The starting design was a minibinder of 91 residues, and its target was a carboxypeptidase regulatory-like domain-containing protein from Cyanophyceae, or possibly one domain of that protein.

Target sequence: MTQVKFSGPITLSQQQLPPQSQGINGFVVYLSGNQIPTNQPDESKGNSQPVKTKIWIFSGKILSTGSPRWSLDKAQKHPRLIGWTVSDANGKFQVGLPSGEYTLLAEYGADLYLNKFLGDGSFASVQVINNQVTEVQLFNDENAAF

Starting design: MSLKELLKKFEKLLESEEATKEELLKIAKEILKKALKEKDYAMIQYIAMRLGRLLEGAEVELDYGKKAKAKAKMKNGETYVIPFSPEDEEQ

Predicted structure:
Amino acid sequence: MTQVKFSGPITLSQQQLPPQSQGINGFVVYLSGNQIPTNQPDESKGNSQPVKTKIWIFSGKILSTGSPRWSLDKAQKHPRLIGWTVSDANGKFQVGLPSGEYTLLAEYGADLYLNKFLGDGSFASVQVINNQVTEVQLFNDENAAF
Amino acid sequence: MSLKELLKKFEKLLESEEATKEELLKIAKEILKKALKEKDYAMIQYIAMRLGRLLEGAEVELDYGKKAKAKAKMKNGETYVIPFSPEDEEQ
């Protein structure tokens, strides 16, 4: 096995799940098709579609470069990378986490993507609170020609 | 050492990238044992995710039966088992 960057999927294949739920529930949404008007009525409206992909999880706030994209090569090296989970065919994912602040970005090809930012220029983060599940939605509108 | 202090130590060592896998696995096991005692199941899931990273992308399963354990399925097909039930540390 090569000495490379770790990636650690979380498994939830448990026979005895914990009785309380804490962490993040999410939904990954991809804007399909071009945003340029076409003659194809339903496909030209290609709005939100659920996506099966990896969701990378970082502790705390992550300063962006001003772009919604962050290459996998650079993100893999970030010291606050915790790991990832995988959304299902309906775009849904779940992960248990201790209370705190986290940044989640979904994987698309060679990049992570999140087009949502805080006022300080960080990627939008989420808060996990004891005995609560935080709901999030991760959009990708990168496929738009605008 | 408290769970919070153990987690801080574990996360600091992870970010440094200088800690050995053995050191990190030892602290991870301590966190798992203490989190189980405190019934902090979200912490256990979090550490399981970190273990997957430590073990080069292994898929980690949690088994909370009478003897709690984390089972890491390595990419080479081998399974590494980390018991963290309080009964496993008894003499």
């Amino acid at each position: 096995m090569t000495q490379v960057k770790f990636s650690g999927p979380i498994t939830l294949s448990q026979q005895q799940l914990p009785p309380q739920s804490q962490g993040i529930n999410g939904f990954v949404v991809y804007l399909s098709g071009n945003q340029i008007p076409t003659n194809q009525p339903d496909e030209s409206k290609g709005n939100s579609q659920p996506v099966k992909t990896k969701i990378w999880i970082f502790s705390g706030k992550i300063l962006s470069t001003g772009s919604p994209r962050w290459s996998l090569d650079k993100a893999q090296k970030h010291p606050r990378l915790i790991g990832w989970t995988v959304s299902d065919a309906n775009g849904k994912f779940q992960v248990g986490l201790p209370s705190g602040e986290y940044t989640l970005l979904a994987e698309y090809g060679a990049d992570l993507y999140l087009n949502k930012f805080l006022g300080d220029g960080s990627f939008a983060s989420v808060q996990v609170i004891n005995n609560q599940v935080t709901e999030v939605q991760l959009f990708n509108d990168e496929n738009a020609a605008f | 050492m408290s769970l919070k202090e153990l987690l801080k130590k574990f996360e600091k060592l992870l970010e440094s990238e200088e800690a050995t896998k053995e050191e990190l696995l030892k602290i991870a096991k301590e966190i798992l044992k203490k989190a189980l005692k405190e019934k902090d199941y979200a912490m256990i899931q979090y550490i399981a995710m970190r273990l997957g990273r430590l073990l080069e992308g292994a898929e980690v399963e949690l088994d909370y039966g009478k003897k709690a354990k984390a089972k890491a399925k390595m990419k080479n097909g081998e399974t590494y088992v980390i018991p963290f039930s309080p009964e496993d540390e008894e003499q």

All the structures and binding effects here were computed estimates, which experiments would still have to confirm.

The binder sat with its third helix against the target. Its Tyr41 rested on target Pro18, Ala42 on Gln22, Gly96 and Leu97, and Met43 on Pro98. Binder Gln45 hydrogen-bonded to the backbone of target Gly96, while Tyr46 lay against Ile82 and Pro98, and Met49 against Ile10, Ile82 and Gly83. Further along, Arg50 bonded to the backbone of target Leu81, and Arg53 touched Phe6 and Leu81. Beyond the helix, binder Glu56 met target Met1, Val60 and Glu61 met Thr11, and Gly65 bonded to Gln16.

We begin with p.Ser16Asp, at a binder loop position that had no steady contact with the target. The mutation was predicted to be favorable for binding, and it became the running best. The aspartate made no steady contact either. The binder's pose shifted, but the contacts did not explain the gain.

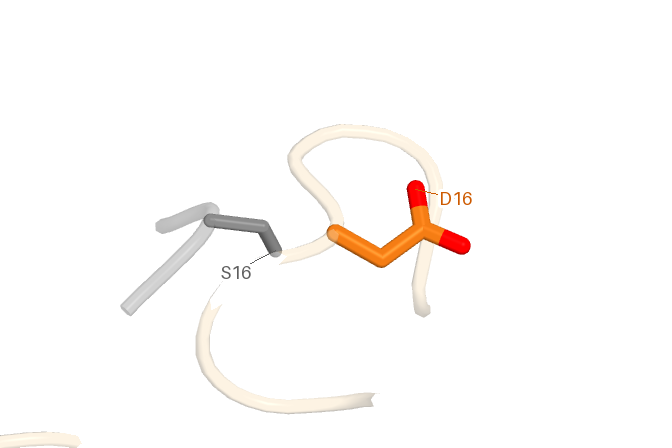
The site of p.Ser16Asp, with the old side chain gray and the new one orange; target residues, blue in these close-ups, are too distant to appear. In every panel, a dashed line is a polar contact in that particular model; some don't hold up in repeat predictions, and the text doesn't count them.

Next came p.Leu7Tyr, in the binder's first helix, where leucine leaned on target Pro98. The modelled interface became stronger, and the tyrosine was carried forward. It kept the proline contact, while the pose moved and binder Arg53 lost a hydrogen bond it had been making to the backbone of target Gln76. Aromatic rings often stack well on proline, which may account for the improvement.

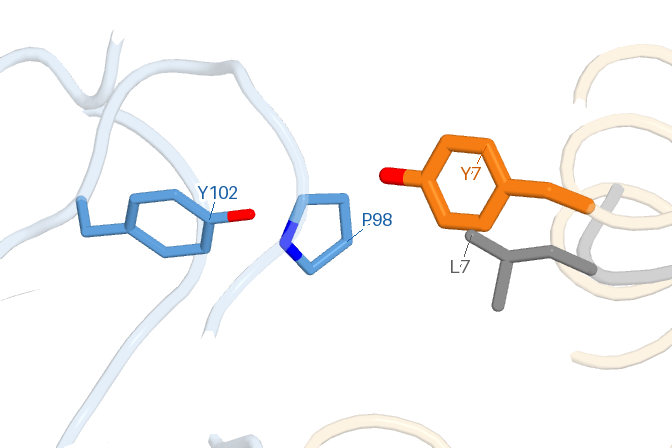
The p.Leu7Tyr mutation beside target Pro98 and Tyr102.

The mutation p.Glu56Gly removed a loop side chain that by now had no lasting hold on the target. Predicted binding was about unchanged, so the running best stayed. Glycine also made no steady contact, and although the pose shifted, the glutamate seemed dispensable.

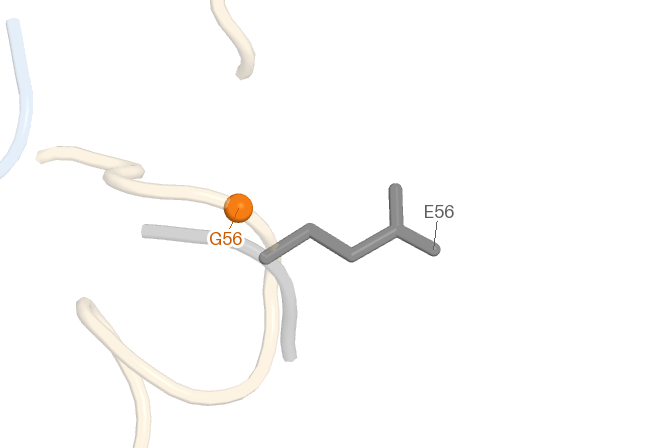
The site of p.Glu56Gly, with no target residue near enough to draw.

That same p.Glu56Gly was then combined with p.Ile31Thr in the second helix and p.Glu89Asp near the binder's C terminus. None of the old residues steadily touched the target. My read of the prediction was a loss in affinity. The pose moved, and the new residues stayed out of the interface too. Since Gly56 alone had been neutral, suspicion fell on its companions. Threonine suits a helix less well than isoleucine does, but the contacts offered no answer.

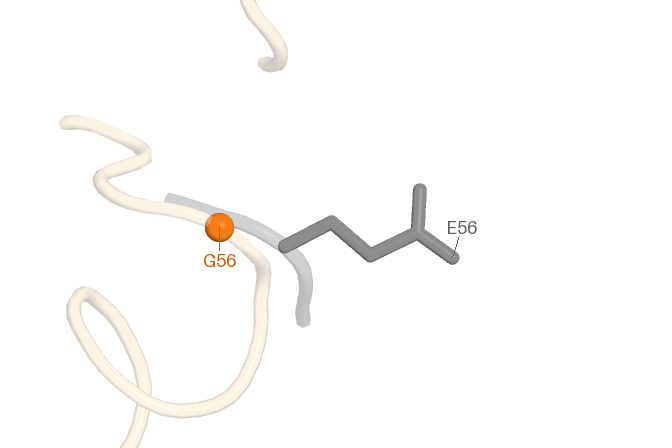
The p.Glu56Gly site in the combined variant, with no target residue within drawing range.

With p.Gln45His we moved to the third helix, where glutamine lay against target Gly96 and bonded to its backbone. This was a computed loss for binding. In a shifted pose, histidine still touched Gly96, reached target Leu17 and bonded to Gln20, but the backbone bond was gone. A rigid ring apparently could not do the job of the flexible amide, and its new contacts did not compensate.

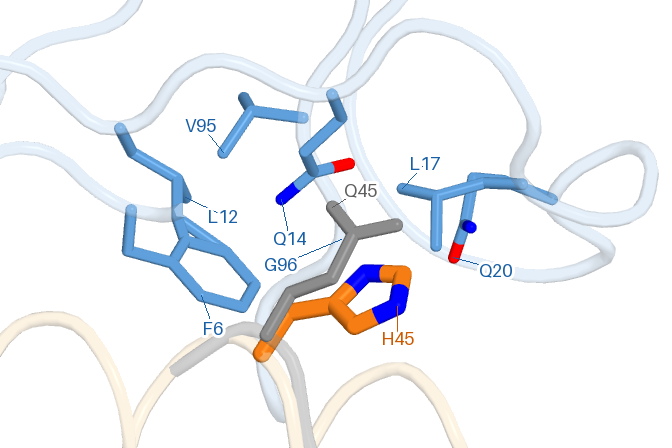
The p.Gln45His mutation with target residues including Leu17, Gln20 and Gly96.

Another variant joined p.Ala42Ile, p.Gln45Tyr and p.Met49Leu on that helix. Ala42 had nestled against target Gln22, Gly96 and Leu97, Gln45 had held Gly96, and Met49 had lain among Leu12, Ile57, Ile82, Gly83 and Val95. The variant showed far poorer predicted binding, with no reliable placement on the target. Added bulk at positions 42 and 45, or branching at 49, could each have spoiled a close fit.

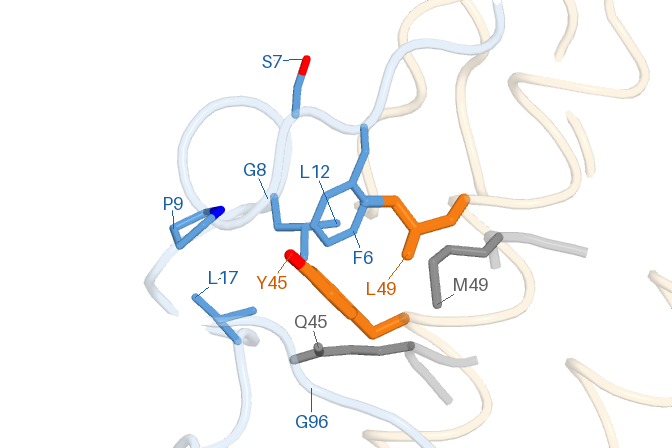
The p.Met49Leu and p.Gln45Tyr mutations with target residues including Phe6, Leu12 and Gly96.

In the binder's first strand, p.Asp63Asn took the charge off a residue with no steady target partner. It was neutral for modelled binding and was not kept. Asparagine found no partner in the shifted pose, suggesting that this charge mattered little.

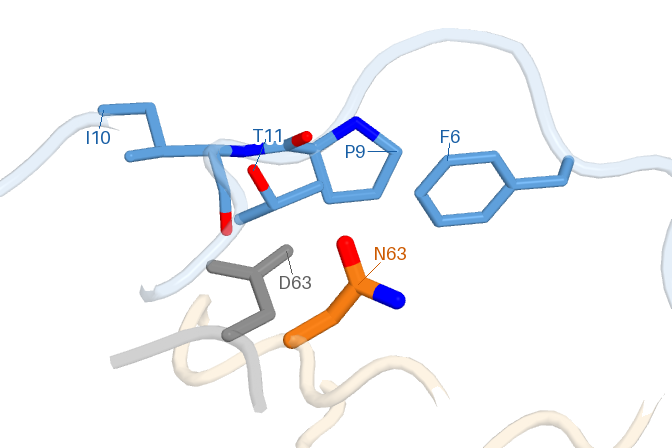
The p.Asp63Asn mutation near target Phe6, Pro9, Ile10 and Thr11.

Back on the third helix came p.Ala42Asn, p.Tyr46Arg and p.Met49Trp. Alanine had sat against target Gln22, Gly96 and Leu97, tyrosine had spanned Ile82 and Pro98, and methionine had occupied the greasy patch around Ile57 and Val95. The predicted interface became much weaker, and no trustworthy pose emerged. The variant brought polarity, charge and a bulky ring to a largely nonpolar surface, and any of these might have been responsible.

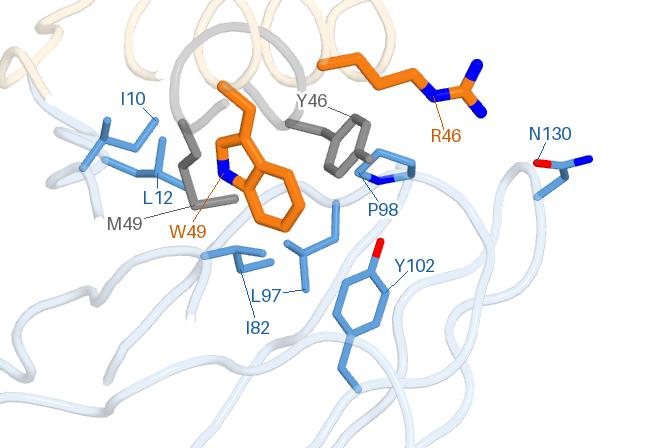
The p.Met49Trp and p.Tyr46Arg mutations with target residues including Ile82, Leu97 and Pro98.

Then came the loop mutations p.Lys39Asn, p.Glu56Gly and p.Gly57Asp. Lys39 and Glu56 had no steady target contacts, and Gly57 only grazed target Gly8 and Pro9. Predicted binding improved, and all three entered the running best. The pose changed, with Asp57 now brushing target Gln76 while Asn39 and Gly56 stayed clear. Moving the glycine and the acid along the loop may have helped it settle, although Asn39 could also have contributed.

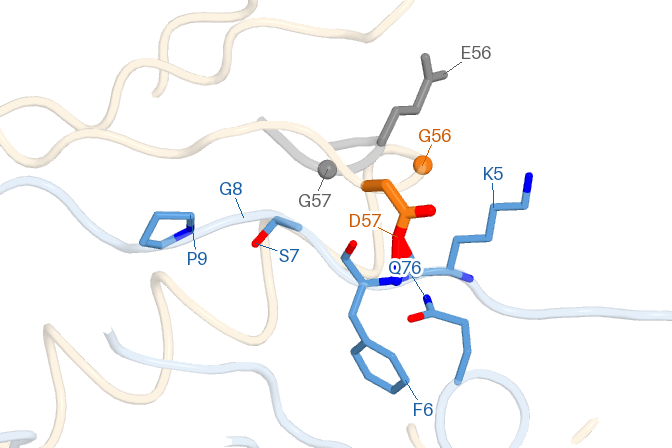
The p.Gly57Asp and p.Glu56Gly mutations with target residues including Gly8, Pro9 and Gln76.

On that background, p.Arg53Met replaced a third-helix arginine that was then resting on target Val4. I read the computed result as a drop in affinity. Methionine touched target Leu81 instead, and binder Tyr64 picked up Pro18. Nonpolar contact evidently was not enough, so arginine's reach or its charged tip may have mattered.

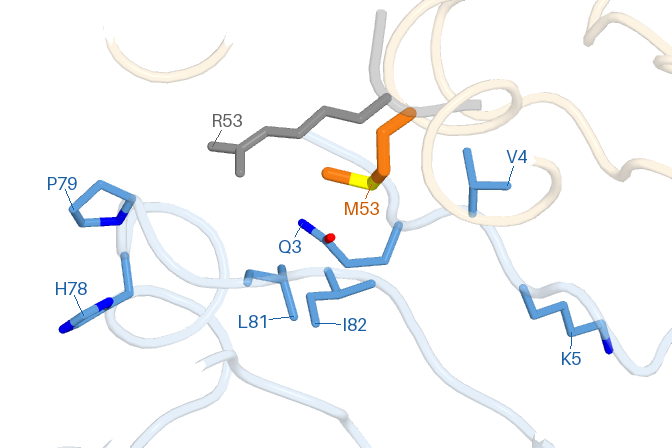
The p.Arg53Met mutation with target residues including Val4, Leu81 and Ile82.

The combination of p.Tyr46Phe, p.Leu62Tyr and p.Tyr64Met spanned helix, strand and loop. Tyr46 had covered target Ile82 and Pro98, Leu62 had paired backbone to backbone with Thr11, and Tyr64 had touched Leu17. This was a large predicted loss for binding. Phe46 kept its partners and added Leu97, but Tyr62 only skimmed Leu12, and Met64 had no steady contact. As the pose shifted, binder Arg53 gained target Ile82 and binder Tyr7 left Pro98. Loosening of the strand and loop was a plausible cause, though no mutation was isolated.

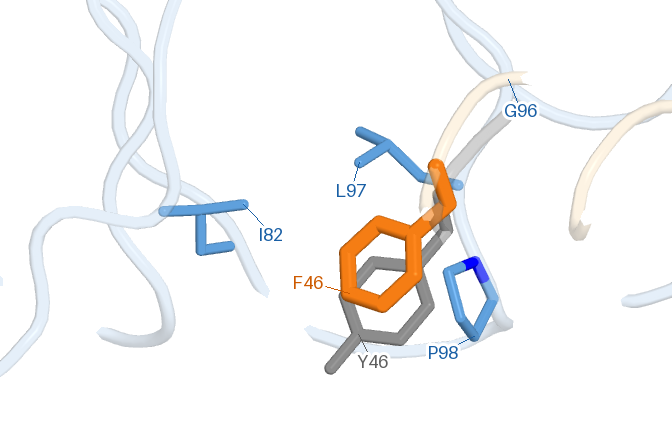
The p.Tyr46Phe mutation with target Ile82, Gly96, Leu97 and Pro98.

A conservative set followed: p.Tyr7Phe, p.Gln45Asn and p.Asp63Asn. Tyr7 had rested on target Pro98, Gln45 had bonded to the Gly96 backbone, and Asp63 had no steady partner. The variant showed essentially unchanged binding in the model and was set aside. Phe7 kept the proline and Asn45 kept the backbone bond, though the pose moved and binder Met49 slipped off target Gly83. This suggested that the ring at 7 and the amide at 45 were the useful features.

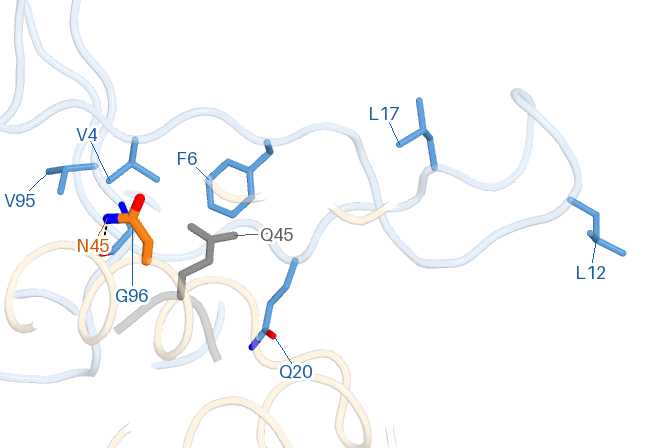
The p.Gln45Asn mutation with target residues including Gln20, Val95 and Gly96.

Along the third helix, p.Tyr41Phe, p.Ala42Gly and p.Arg53Lys altered the residues that touched, respectively, target Pro18, the Gln22, Gly96 and Leu97 cluster, and Val4. Together they were predicted to be strongly unfavorable for binding, and the complex could not be modelled with confidence. Glycine removes a methyl group and loosens a helix, while lysine lacks arginine's broad bonding tip. Either might have hurt, as might the missing tyrosine hydroxyl.

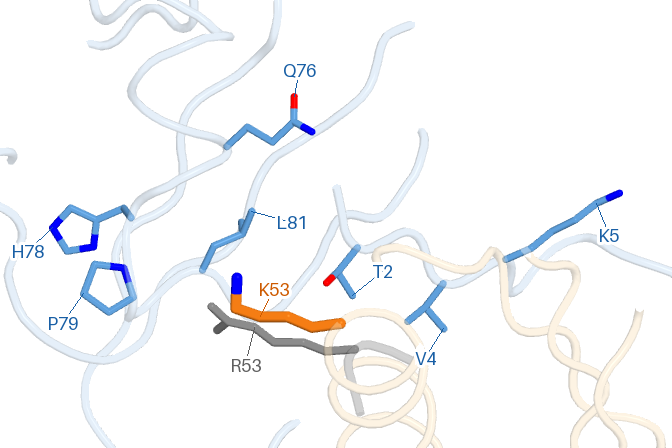
The p.Arg53Lys mutation with target residues including Val4, Gln76 and Leu81.

Next were p.Arg53Tyr, p.Asp57Ser and p.Glu61His. Arg53 had lain on target Val4, while Asp57 lightly touched Gln76 and Glu61 lightly touched Thr11. The modelled interface became far weaker, with no dependable pose to inspect. Losing the arginine fitted the earlier pattern, but the removal of both acids could have added to the damage.

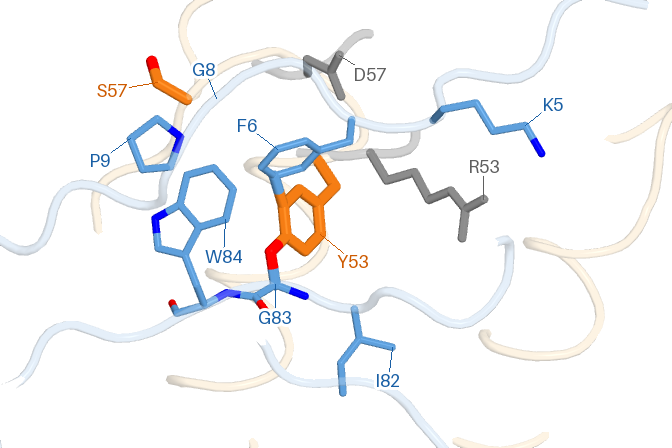
The p.Arg53Tyr and p.Asp57Ser mutations with target residues including Phe6, Ile82 and Trp84.

The single mutation p.Met49Lys changed the side chain lying among target Ile57, Ile82, Gly83 and Val95. Predicted binding was sharply reduced, and the binder found no convincing position. Lysine is long and flexible like methionine, but it ends in a charge, which would be costly to bury among these hydrocarbons. With the leucine and tryptophan combinations also failing, the site seemed to prefer a chain that was both nonpolar and pliable.

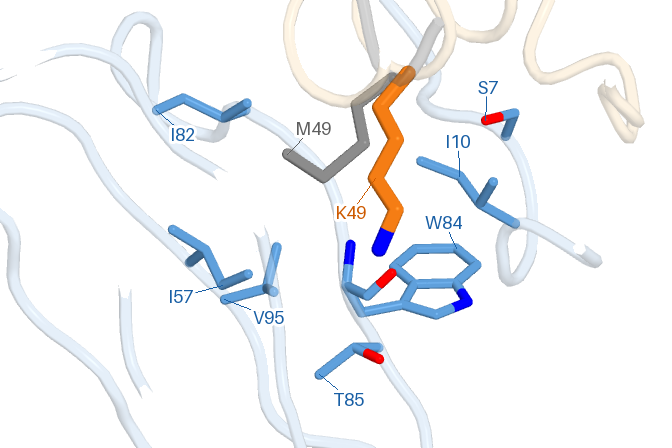
The p.Met49Lys variant laid onto the earlier design's pose, with target residues including Ile57, Ile82 and Val95.

We then came to p.Ala28Met and p.Glu30Lys in the second helix, with p.Lys71Glu in the second strand. None of these positions had steady contact with the target. My read of the calculation was a gain in affinity, and this became the running best. The new side chains also stayed off the target, but the pose shifted. Binder Arg53 now bonded to the target Gln76 backbone, and binder Asp57 bonded to Gln76 and lay against Trp84. Altered packing or charge within the binder may have encouraged this indirectly, with no way to credit one mutation.

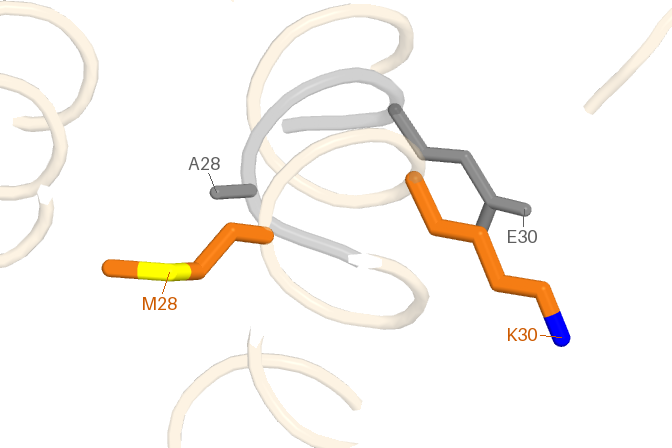
The sites of p.Ala28Met and p.Glu30Lys, with no target residue close enough to show.

From there, p.Arg53Phe was tried with p.Leu62Phe and the loop mutation p.Lys66Arg. Besides its Gln76 bond, Arg53 had stretched across target Leu81, Ile82 and Gly83. Leu62 had rested on target Phe6, and Lys66 had no steady contact. The set was a heavy loss for computed binding. Phe53 touched Leu81, Gly83 and Trp84 but could not supply the hydrogen bond, Phe62 merely grazed Ser7, and Arg66 remained unengaged. Binder Arg50 also lost its bond to the Leu81 backbone. The missing polar anchors probably contributed, as may the lost Phe6 contact.

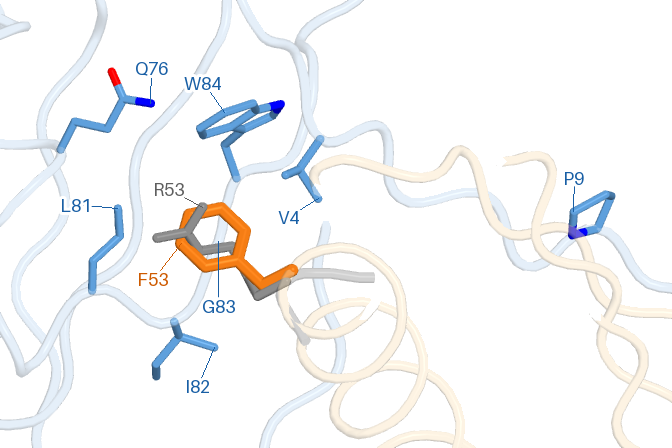
The p.Arg53Phe mutation with target residues including Gln76, Leu81, Gly83 and Trp84.

Another set comprised p.Ala48Gly, p.Arg53Gln and p.Asp57Gly. Ala48, in the third helix, had just brushed target Phe6. Arg53 and Asp57 had both bonded to Gln76, the former also covering Leu81 to Gly83 and the latter Trp84. The variant showed poorer predicted binding. Gly48 still brushed Phe6, but Gln53 kept only Leu81, and Gly57 had no steady partner. Letting go of Gln76 seemed the likeliest reason, with glutamine perhaps too short to stand in for arginine.

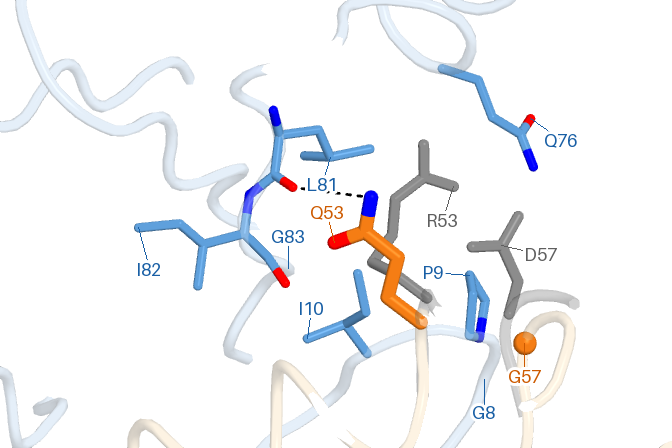
The p.Arg53Gln and p.Asp57Gly mutations with target residues including Gln76, Leu81 and Ile82.

The mutations p.Ala48Met, p.Arg53Met and p.Val60Ser were also tested together. Ala48 had been at the fringe of target Phe6, Arg53 had held Gln76 and Leu81 to Gly83, and Val60 in the first strand had no steady contact. They were predicted to be unfavorable for binding. Met48 still only grazed Phe6, and Ser60 made no steady contact. Met53 lay on Leu81, Gly83 and Trp84 without the Gln76 bond, and in the shifted pose binder Gln45 left target Phe6. As before, methionine seemed unable to replace arginine, though the other mutations may have shared the blame.

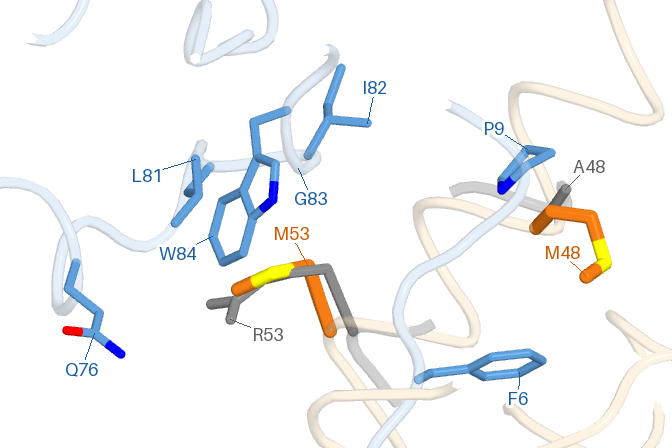
The p.Arg53Met and p.Ala48Met mutations with target residues including Phe6, Gln76, Leu81 and Trp84.

The best design overall therefore carried p.Leu7Tyr, p.Ser16Asp, p.Ala28Met, p.Glu30Lys, p.Lys39Asn, p.Glu56Gly, p.Gly57Asp and p.Lys71Glu. It was predicted to bind far better than the start, with a confidently modelled interface.

Final design: MSLKELYKKFEKLLEDEEATKEELLKIMKKILKKALKENDYAMIQYIAMRLGRLLGDAEVELDYGKKAKAEAKMKNGETYVIPFSPEDEEQ

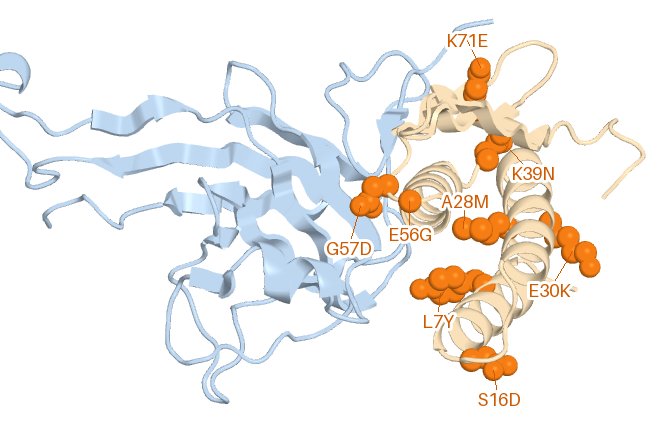
The whole final complex, with the target pale blue, the binder pale orange and the side chains that differ from the start as orange spheres.

So what did this target want? The predictions favored keeping the contact face of the binder's third helix intact. That meant a flexible, nonpolar Met49 against target Ile57, Ile82 and Val95, a small Ala42 beside Gly96 and Leu97, and an amide at 45 to bond with the Gly96 backbone. They favored rings against the target's prolines, with binder Tyr41 and Tyr64 on Pro18, and Tyr46 and an aromatic residue at 7 joining Met43 on Pro98. At the helix's far end they favored Arg50 bonding to the target Leu81 backbone, and Arg53 and Asp57 holding target Gln76, while binder Glu61 and Leu62 rested on target Lys5 and Phe6.

The predictions argued against a charge at binder position 49, histidine at 45 and every replacement tried for Arg53. Changing the size of Ala42 or putting a ring at 62 also looked risky, though only in combinations. The modelled gains came from the rim of the interface and from positions outside it, around a central helix whose sequence stayed as it began.